# Swapping side chains on a nanobody against a DUF4371 domain-containing protein

The starting design was a 126-residue nanobody set against a site made largely of strands on its target, a DUF4371 domain-containing protein. All structures and effects described here are computed predictions, and real binding may differ.

Target: MSENLNEQLDKDLSTCRWFSIQCDESVDSSSTAQLMVFIRMVFADFSTKEELLTLIPLRTTTRGVDIYNAIKTYPLEKLVSVTTDGAPGMVGCRVGFIAHCKNDPDFPPFLHYHLPF

Starting nanobody: QVQLQESGGGLVQAGGSLRLSCAASGNISSFMALGWYRQAPGKERELVASIFSDGDTYYADSVKGRFTISRDNAKNTVYLQMNSLKPEDTAVYYCAAADANDYIYYYGRLRLKLYWGQGTQVTVSS

Structure prediction before any mutation:
Amino acid sequence: MSENLNEQLDKDLSTCRWFSIQCDESVDSSSTAQLMVFIRMVFADFSTKEELLTLIPLRTTTRGVDIYNAIKTYPLEKLVSVTTDGAPGMVGCRVGFIAHCKNDPDFPPFLHYHLPF
Amino acid sequence: QVQLQESGGGLVQAGGSLRLSCAASGNISSFMALGWYRQAPGKERELVASIFSDGDTYYADSVKGRFTISRDNAKNTVYLQMNSLKPEDTAVYYCAAADANDYIYYYGRLRLKLYWGQGTQVTVSS
Repeated sequence: MSENLNEQLDKDLSTCRWFSIQCDESVDSSSTAQLMVFIRMVFADFSTKEELLTLIPLRTTTRGVDIYNAIKTYPLEKLVSVTTDGAPGMVGCRVGFIAHCKNDPDFPPFLHYHLPF
Repeated sequence: QVQLQESGGGLVQAGGSLRLSCAASGNISSFMALGWYRQAPGKERELVASIFSDGDTYYADSVKGRFTISRDNAKNTVYLQMNSLKPEDTAVYYCAAADANDYIYYYGRLRLKLYWGQGTQVTVSS
């Protein structure tokens, strides 16, 4: 059951025209805060899919590394942007993620990185 | 803000050909994809053809083999060559551009945000 969802994502990544990463903070009544990492895929007919990739604890300073590690094996030539909804805790995460991308020779030049206000 | 301007529509007999042009005020190479949509009276707007930044193309089944999308980056223009036209091809044709970073939610579903031209009428007489 759960393995079929990973296989479906691999198929979608292989067929999509591009993808982007959206990071949002979870908002709930519990004391447990999470960073939700979504993938957004666009296909040849301009249709879209959005899937939740992972949850990252907001308390850690390694969130940028965690995002980088979550996607580094994906078809990176299709990655066009990493964005956030402007949540207050995202600045250090963004800096860490960009730094790892710059230091990885397998990561393509990422020119359209964008954080919304 | 990029602006898109279509031209080349008109009246043509069935079996004939037309070439649509879409001139952009901005640099079209900055978009991940460009496309042509059409809307016949009383119907929903539908994607006809698209061209991606890597040059790959997509065609709706109804036009495959008859229509060709192309781009000329030096002229900042996208074209739709329409051959073997049928009365069913009668519609307003719209140029569209897609930025990789622009999305909207429509009734809870994620959709790609498109930038639109004003449209050009194509009428195919039998």

Residues are numbered sequentially along each chain, not by an antibody scheme.

The nanobody gathered around the target's aromatic W18 and F46. Binder A33, F52 and L112 touched both, while Y37, L47 and L114 added to the packing around target F46. In CDR2, S50 hydrogen-bonded to the backbone of target A44, and D56 formed a salt bridge with target R17. CDR3 lay across the strands, where Y103 hydrogen-bonded to target W18 and S20, and Y105 to target R40 and E50.

Each mutant was built from and compared with the best design so far, called the template.

## D54Y+A100I+R111S

The complex bearing D54Y+A100I+R111S was predicted to be looser than with the template. Binder Y54 gained packing against target W18, and I100 reached W18 as well as target V80, which the alanine had already touched. Position 111 still only grazed target T48. However, binder M32 and A33 lost W18, suggesting that the larger side chains displaced existing packing.

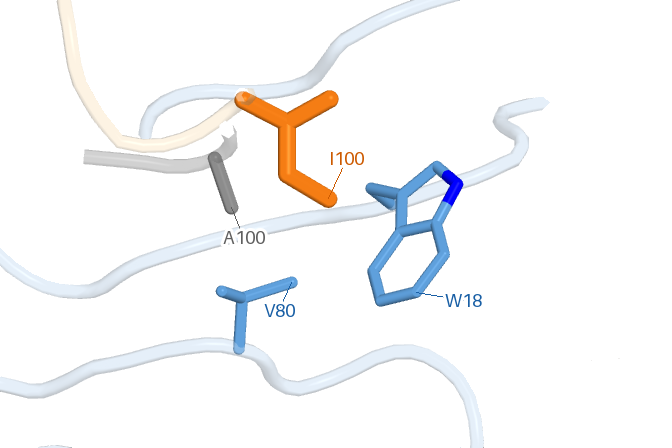
A100I beside target W18 and V80, with the old side chain gray, the new one orange and target residues blue. Each close-up shows one of several predicted models, with close polar atoms joined by dashes; the text counts only contacts that most of the models share.

## D56E+Y58L+Y103H

Consider D56E+Y58L+Y103H, which greatly worsened predicted binding. In the template, these positions held the salt bridge to target R17, packing against target A44 and D45, and hydrogen bonds to target W18 and S20. The mutant could not be placed reliably, so no new contacts were available to explain the loss.

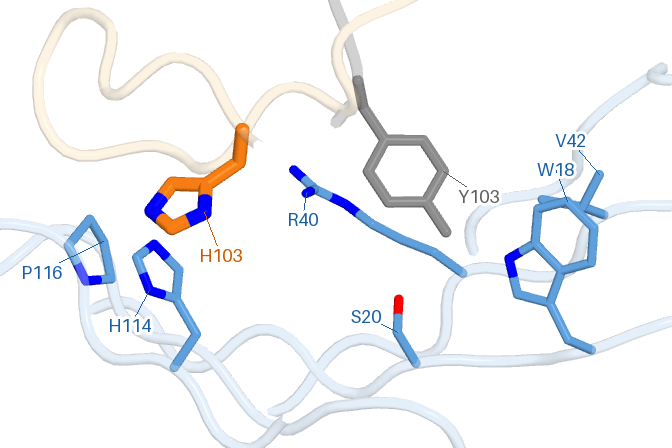
Y103H, overlaid on the template's pose, near target W18, S20, R40 and V42.

## S50R+N101I+Y105K

Introducing S50R+N101I+Y105K sharply decreased the computed affinity. Each swap replaced a hydrogen-bonding side chain, including N101, the partner of target S81. The model found no dependable arrangement for the complex. One possible reason is that arginine was too long for the space serine had occupied beside target A44 and F46.

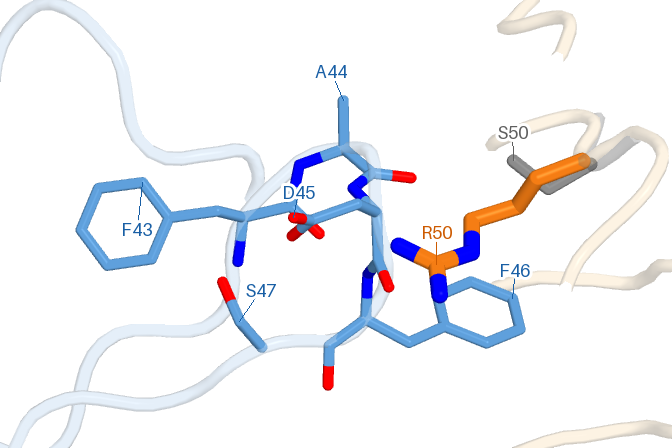
S50R, overlaid on the template's pose, beside target A44, D45 and F46.

## D54N+A100P+Y103F

With D54N+A100P+Y103F in the binder, affinity was expected to fall. Position 54 made no lasting contact in either form. P100 added packing against target W18, while binder M32 lost target W18 and V80. F103 kept its ring against target R40 and V42 and reached T48, but without the hydroxyl it gave up the hydrogen bonds to W18 and S20. Either loss may have contributed.

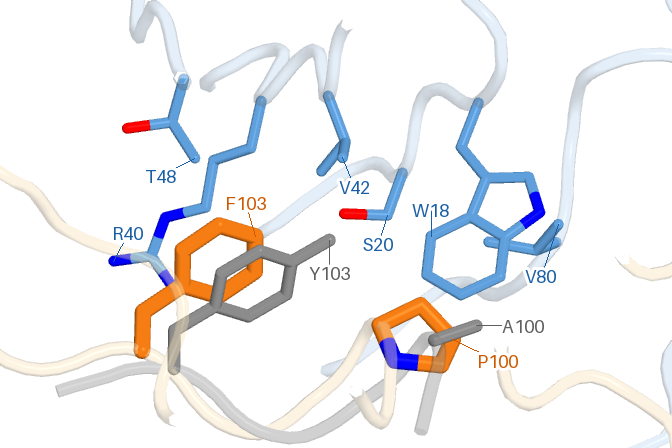
Y103F and A100P among target W18, S20, R40, V42, T48 and V80.

## L34V+Y105W+R111N

The modelled complex with L34V+Y105W+R111N was far looser than the template's, and its geometry was uncertain. Binder L34 and R111 had only brushed the target, whereas Y105 had hydrogen-bonded to target R40 and E50. A bulky tryptophan may have fitted that charged pair poorly, though the other swaps could have acted through the nanobody's shape.

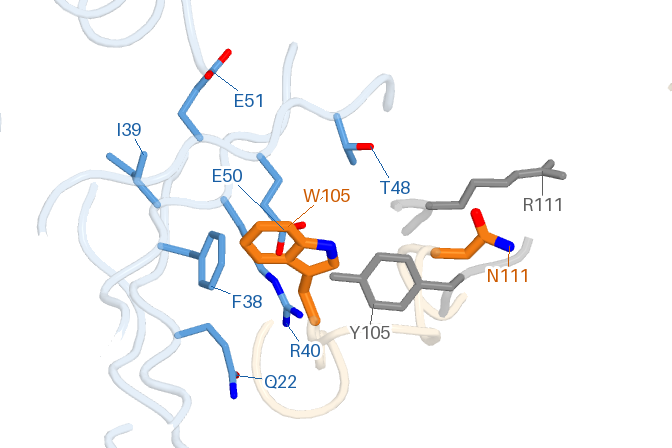
Y105W and R111N, overlaid on the template's pose, near target R40, T48 and E50.

## L34F+D99H+A100P

Next came L34F+D99H+A100P, which improved predicted binding. F34 hardly met target F46, like the leucine before it, and position 99 stayed out of regular contact. P100 packed against target W18 as well as V80, while binder M32 let go of V80.

Proline restricts the backbone and may have steadied CDR3 against this hydrophobic patch. Yet A100P had also appeared in a losing mutant, so the gain belongs to the combination. All three swaps were carried forward. In this new template, binder D54 formed a salt bridge with target R17, and Y103 hydrogen-bonded to target W18 but no longer to S20.

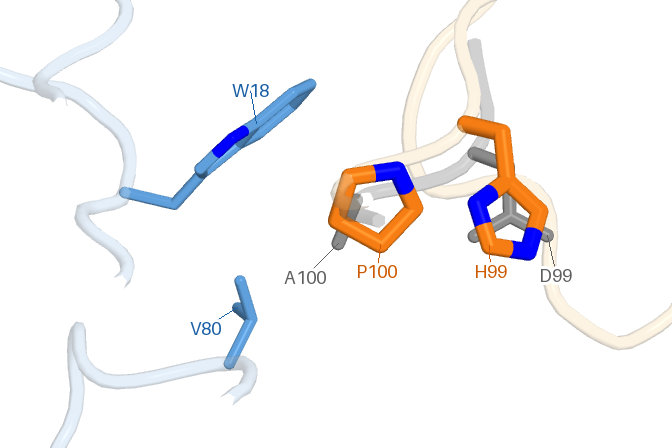
A100P and D99H with target W18 and V80.

## M32Y+N101L+Y103F

Introducing M32Y+N101L+Y103F decreased the predicted affinity. Y32 lost the methionine's contact with target W18, F103 lost its hydrogen bond there, and binder L112 also came away from that residue. L101 exchanged a hydrogen bond to target S81 for packing against S81 and Y113. The combined retreat from W18 is a plausible cause.

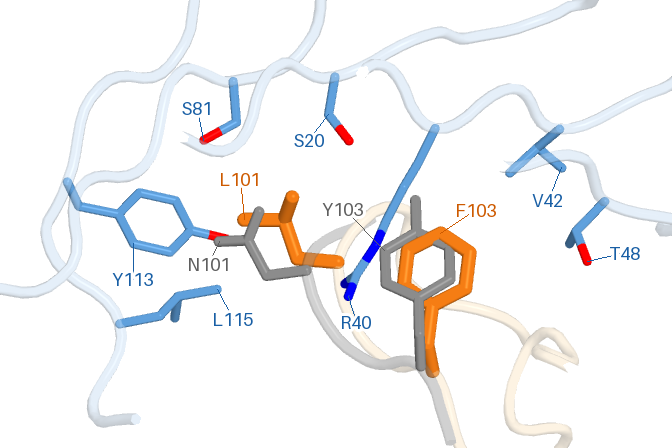
Y103F and N101L with target R40, V42, T48, S81 and Y113.

## A33Q+Y58V+N101F

A binder carrying A33Q+Y58V+N101F was expected to lose much of its affinity. Small A33 had nestled against target W18 and F46, where a longer, polar glutamine may not have fitted. Valine also offered less reach than Y58 toward target A44 and D45. Without a trustworthy pose, these explanations remained tentative.

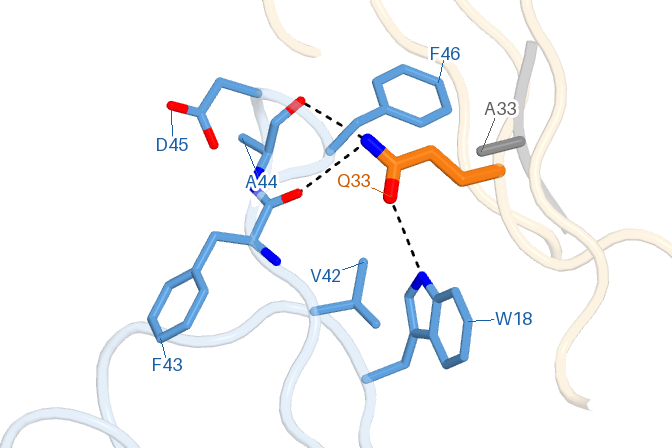
A33Q beside target W18, V42 and F46.

## G35A+S50D+L114I

The complex bearing G35A+S50D+L114I was computed to be looser than the template's. A35 gained packing against target F46, and I114 kept it. D50 formed a salt bridge with target R17 but gave up the serine's contacts with A44 and F46. Binder Y37 and L47 lost F46 too. The new charge pair apparently did not make up for the disturbed fit around this target loop.

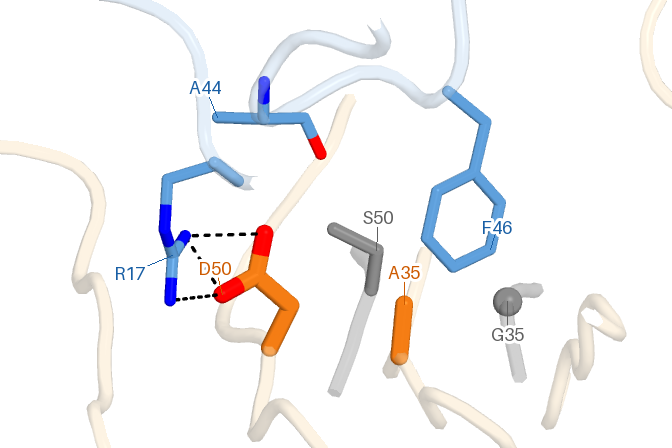
S50D and G35A with target R17, A44 and F46.

## D54N+Y103F+Y105R

Consider D54N+Y103F+Y105R, which left predicted binding about the same. N54 lost the salt bridge to target R17, and F103 the hydrogen bond to target W18. R105 paired with target E50 but brought its positive charge close to target R40. Elsewhere, the backbone of binder P100 gained a hydrogen bond to W18, and N101 gained one to target S20. Gains and losses seemed to cancel, and the template was kept.

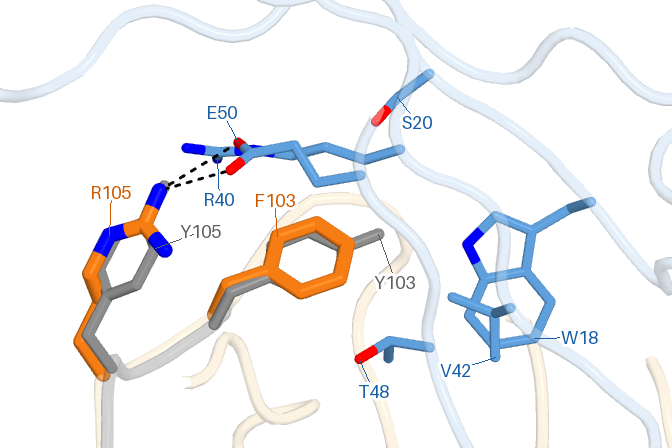
Y103F and Y105R with target W18, R40, V42, T48 and E50.

## S50R+Y103N+R111W

Introducing S50R+Y103N+R111W greatly lowered the modelled affinity and left the binder's placement unresolved. Arginine again replaced the small serine beside target A44, while asparagine removed the ring that had rested on target R40 and V42. Crowding at the first site and lost packing at the second are both reasonable guesses.

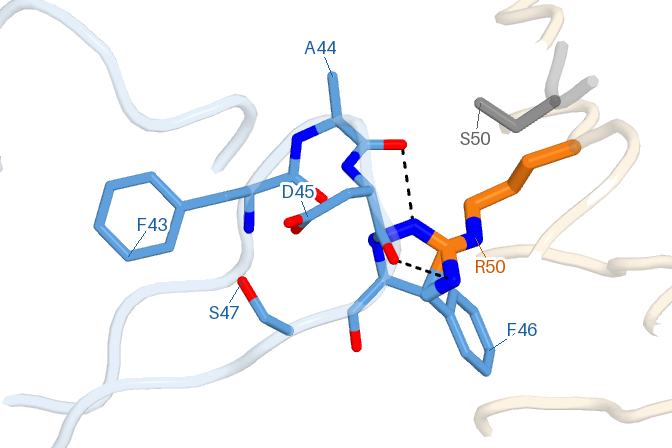
S50R beside the target stretch from F43 to S47.

## S29D+M32Y+I104V

With S29D+M32Y+I104V, affinity was expected to hold roughly steady. D29 came just within reach of target L111 and H112, and position 104 stayed out of contact. Y32 and binder L112 both lost target W18, which suggests that those particular contacts were dispensable here. The swaps were not kept.

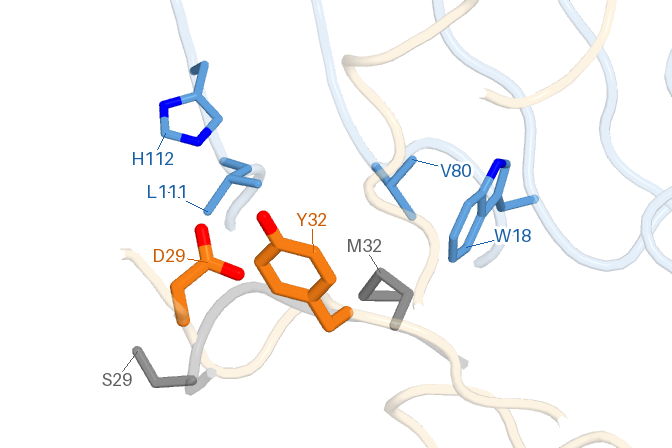
M32Y and S29D with target W18, V80, L111 and H112.

## F34L+S50N+P100F

The complex with F34L+S50N+P100F was predicted to be far looser than the template's. This mutant reversed L34F, enlarged the serine beside target A44, and put a large ring where proline had met target W18 and V80. No reliable pose emerged, so crowding could not be distinguished from a change in loop shape.

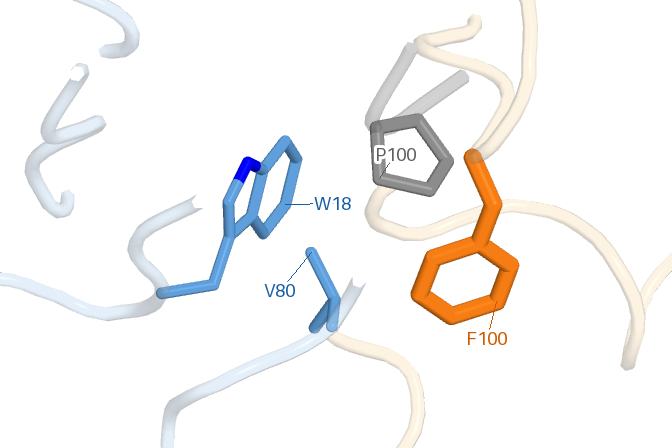
P100F, overlaid on the template's pose, beside target W18 and V80.

## D56N+Y105E+L112V

Take D56N+Y105E+L112V, which made computed binding much worse. Neutral N56 lost the salt bridge and packing with target R17. E105 held neither target R40 nor E50, perhaps because E50 repelled it. The shorter V112 kept target V42 but lost W18 and F46, and binder Y103 lost its hydrogen bond to W18. Polar and hydrophobic contacts thus gave way together.

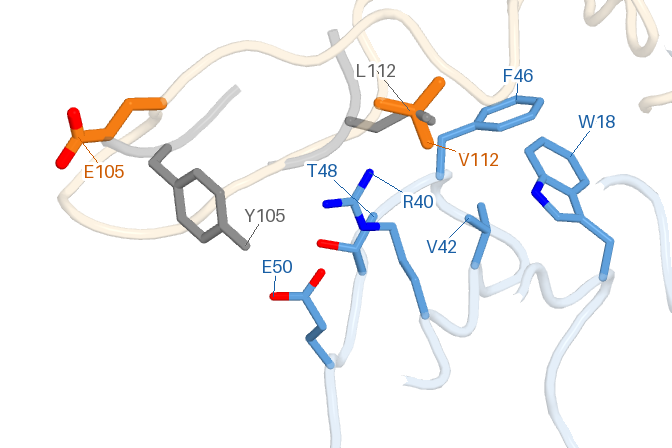
L112V and Y105E with target W18, R40, V42, F46 and E50.

## D54N+Y105R+L112P

Introducing D54N+Y105R+L112P steeply decreased the predicted affinity. As before, N54 lost target R17 and R105 paired with target E50. P112 kept target V42 and F46 but lost W18, and nearby binder L110 lost its backbone hydrogen bond to target T48.

Because D54N and Y105R had been tolerated alongside Y103F, suspicion fell on the proline, which may have distorted this stretch of CDR3. The comparison did not fully isolate it.

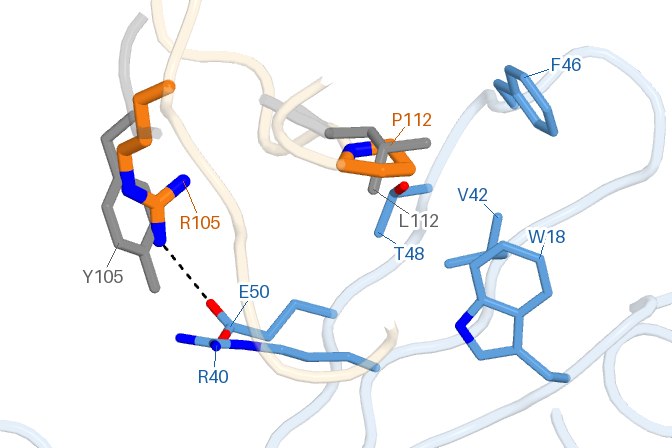
L112P and Y105R with target W18, V42, F46, T48 and E50.

## I28V+N101L+K113P

With the binder carrying I28V+N101L+K113P, affinity was expected to rise. Positions 28 and 113 had no persistent target contact before or after. L101 left the asparagine's polar partners, target S81 and T83, for target L111 and Y113, which suit a hydrophobic side chain. Binder F31 gained target V80, F52 gained target V42, and the T57 backbone hydrogen-bonded to target R17, although binder M32, L47 and Y58 each lost some packing.

N101L had earlier been part of a losing mutant, so context seemed to matter, perhaps through P113 shaping the loop. All three swaps entered the template.

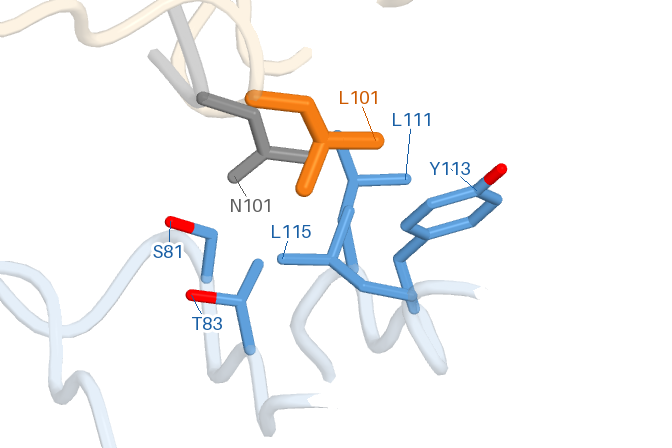
N101L among target S81, T83, L111 and Y113.

## F34P+Y105L+L112I

The complex bearing F34P+Y105L+L112I was predicted to be much looser than the template's, with no well-defined pose. Leucine could not reproduce the hydrogen bonds from Y105 to target R40 and E50, and isoleucine reshaped the side chain that had met target W18 and V42. Proline at position 34 may also have disrupted the nanobody's own fold.

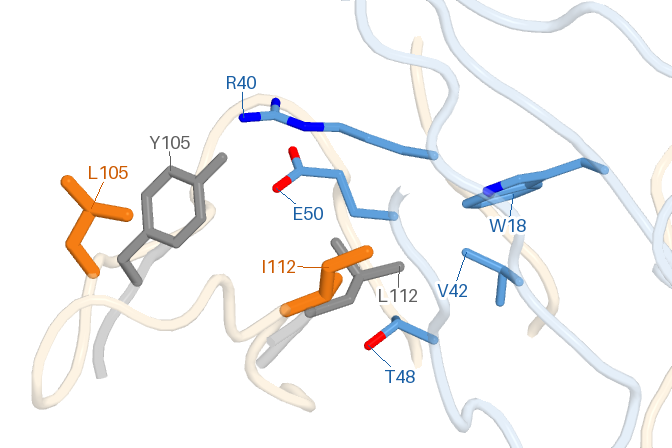
L112I and Y105L, overlaid on the template's pose, near target W18, R40, V42 and E50.

## I28V+L34F+D99H+A100P+N101L+K113P

The best design overall combined L34F+D99H+A100P with I28V+N101L+K113P. Its predicted binding was far better than that of the starting nanobody, and its interface was modelled with moderate confidence.

Final nanobody: QVQLQESGGGLVQAGGSLRLSCAASGNVSSFMAFGWYRQAPGKERELVASIFSDGDTYYADSVKGRFTISRDNAKNTVYLQMNSLKPEDTAVYYCAAAHPLDYIYYYGRLRLPLYWGQGTQVTVSS

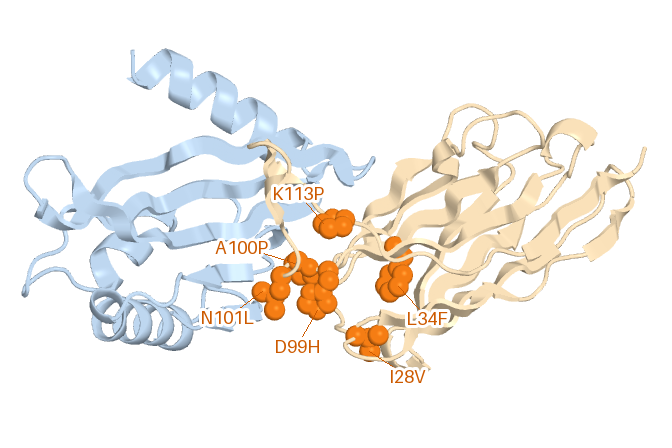
The whole final complex, with the target pale blue, the binder pale orange and side chains that differ from the start as orange spheres.

## What this target wants from a binder

The predictions favored close hydrophobic packing around target W18, V42 and F46, supplied by a small A33, aromatic Y37 and F52, and leucines at 112 and 114. They also favored extending that surface toward target V80, L111 and Y113, through binder F31, a compact P100 and an aliphatic L101.

Around this core, the preferred polar residues were a small S50 for the backbone of target A44, an acidic D56 for target R17, and Y105, whose uncharged hydroxyl can serve both target R40 and E50. Binder L110 packed against the same pair and held target T48 through its backbone. At position 103 the ring seemed to matter more than the hydroxyl, since phenylalanine was tolerated in one combination, together with arginine at 105.

The predictions argued against enlarging S50 or replacing D56, Y58 or L112, as every mutant that did so fared worse. They also discouraged bulky residues at 100 and loss of the six-membered ring at 103. Because swaps always came in groups, these preferences are inferences, and they favored new contacts mainly when the central fit was preserved.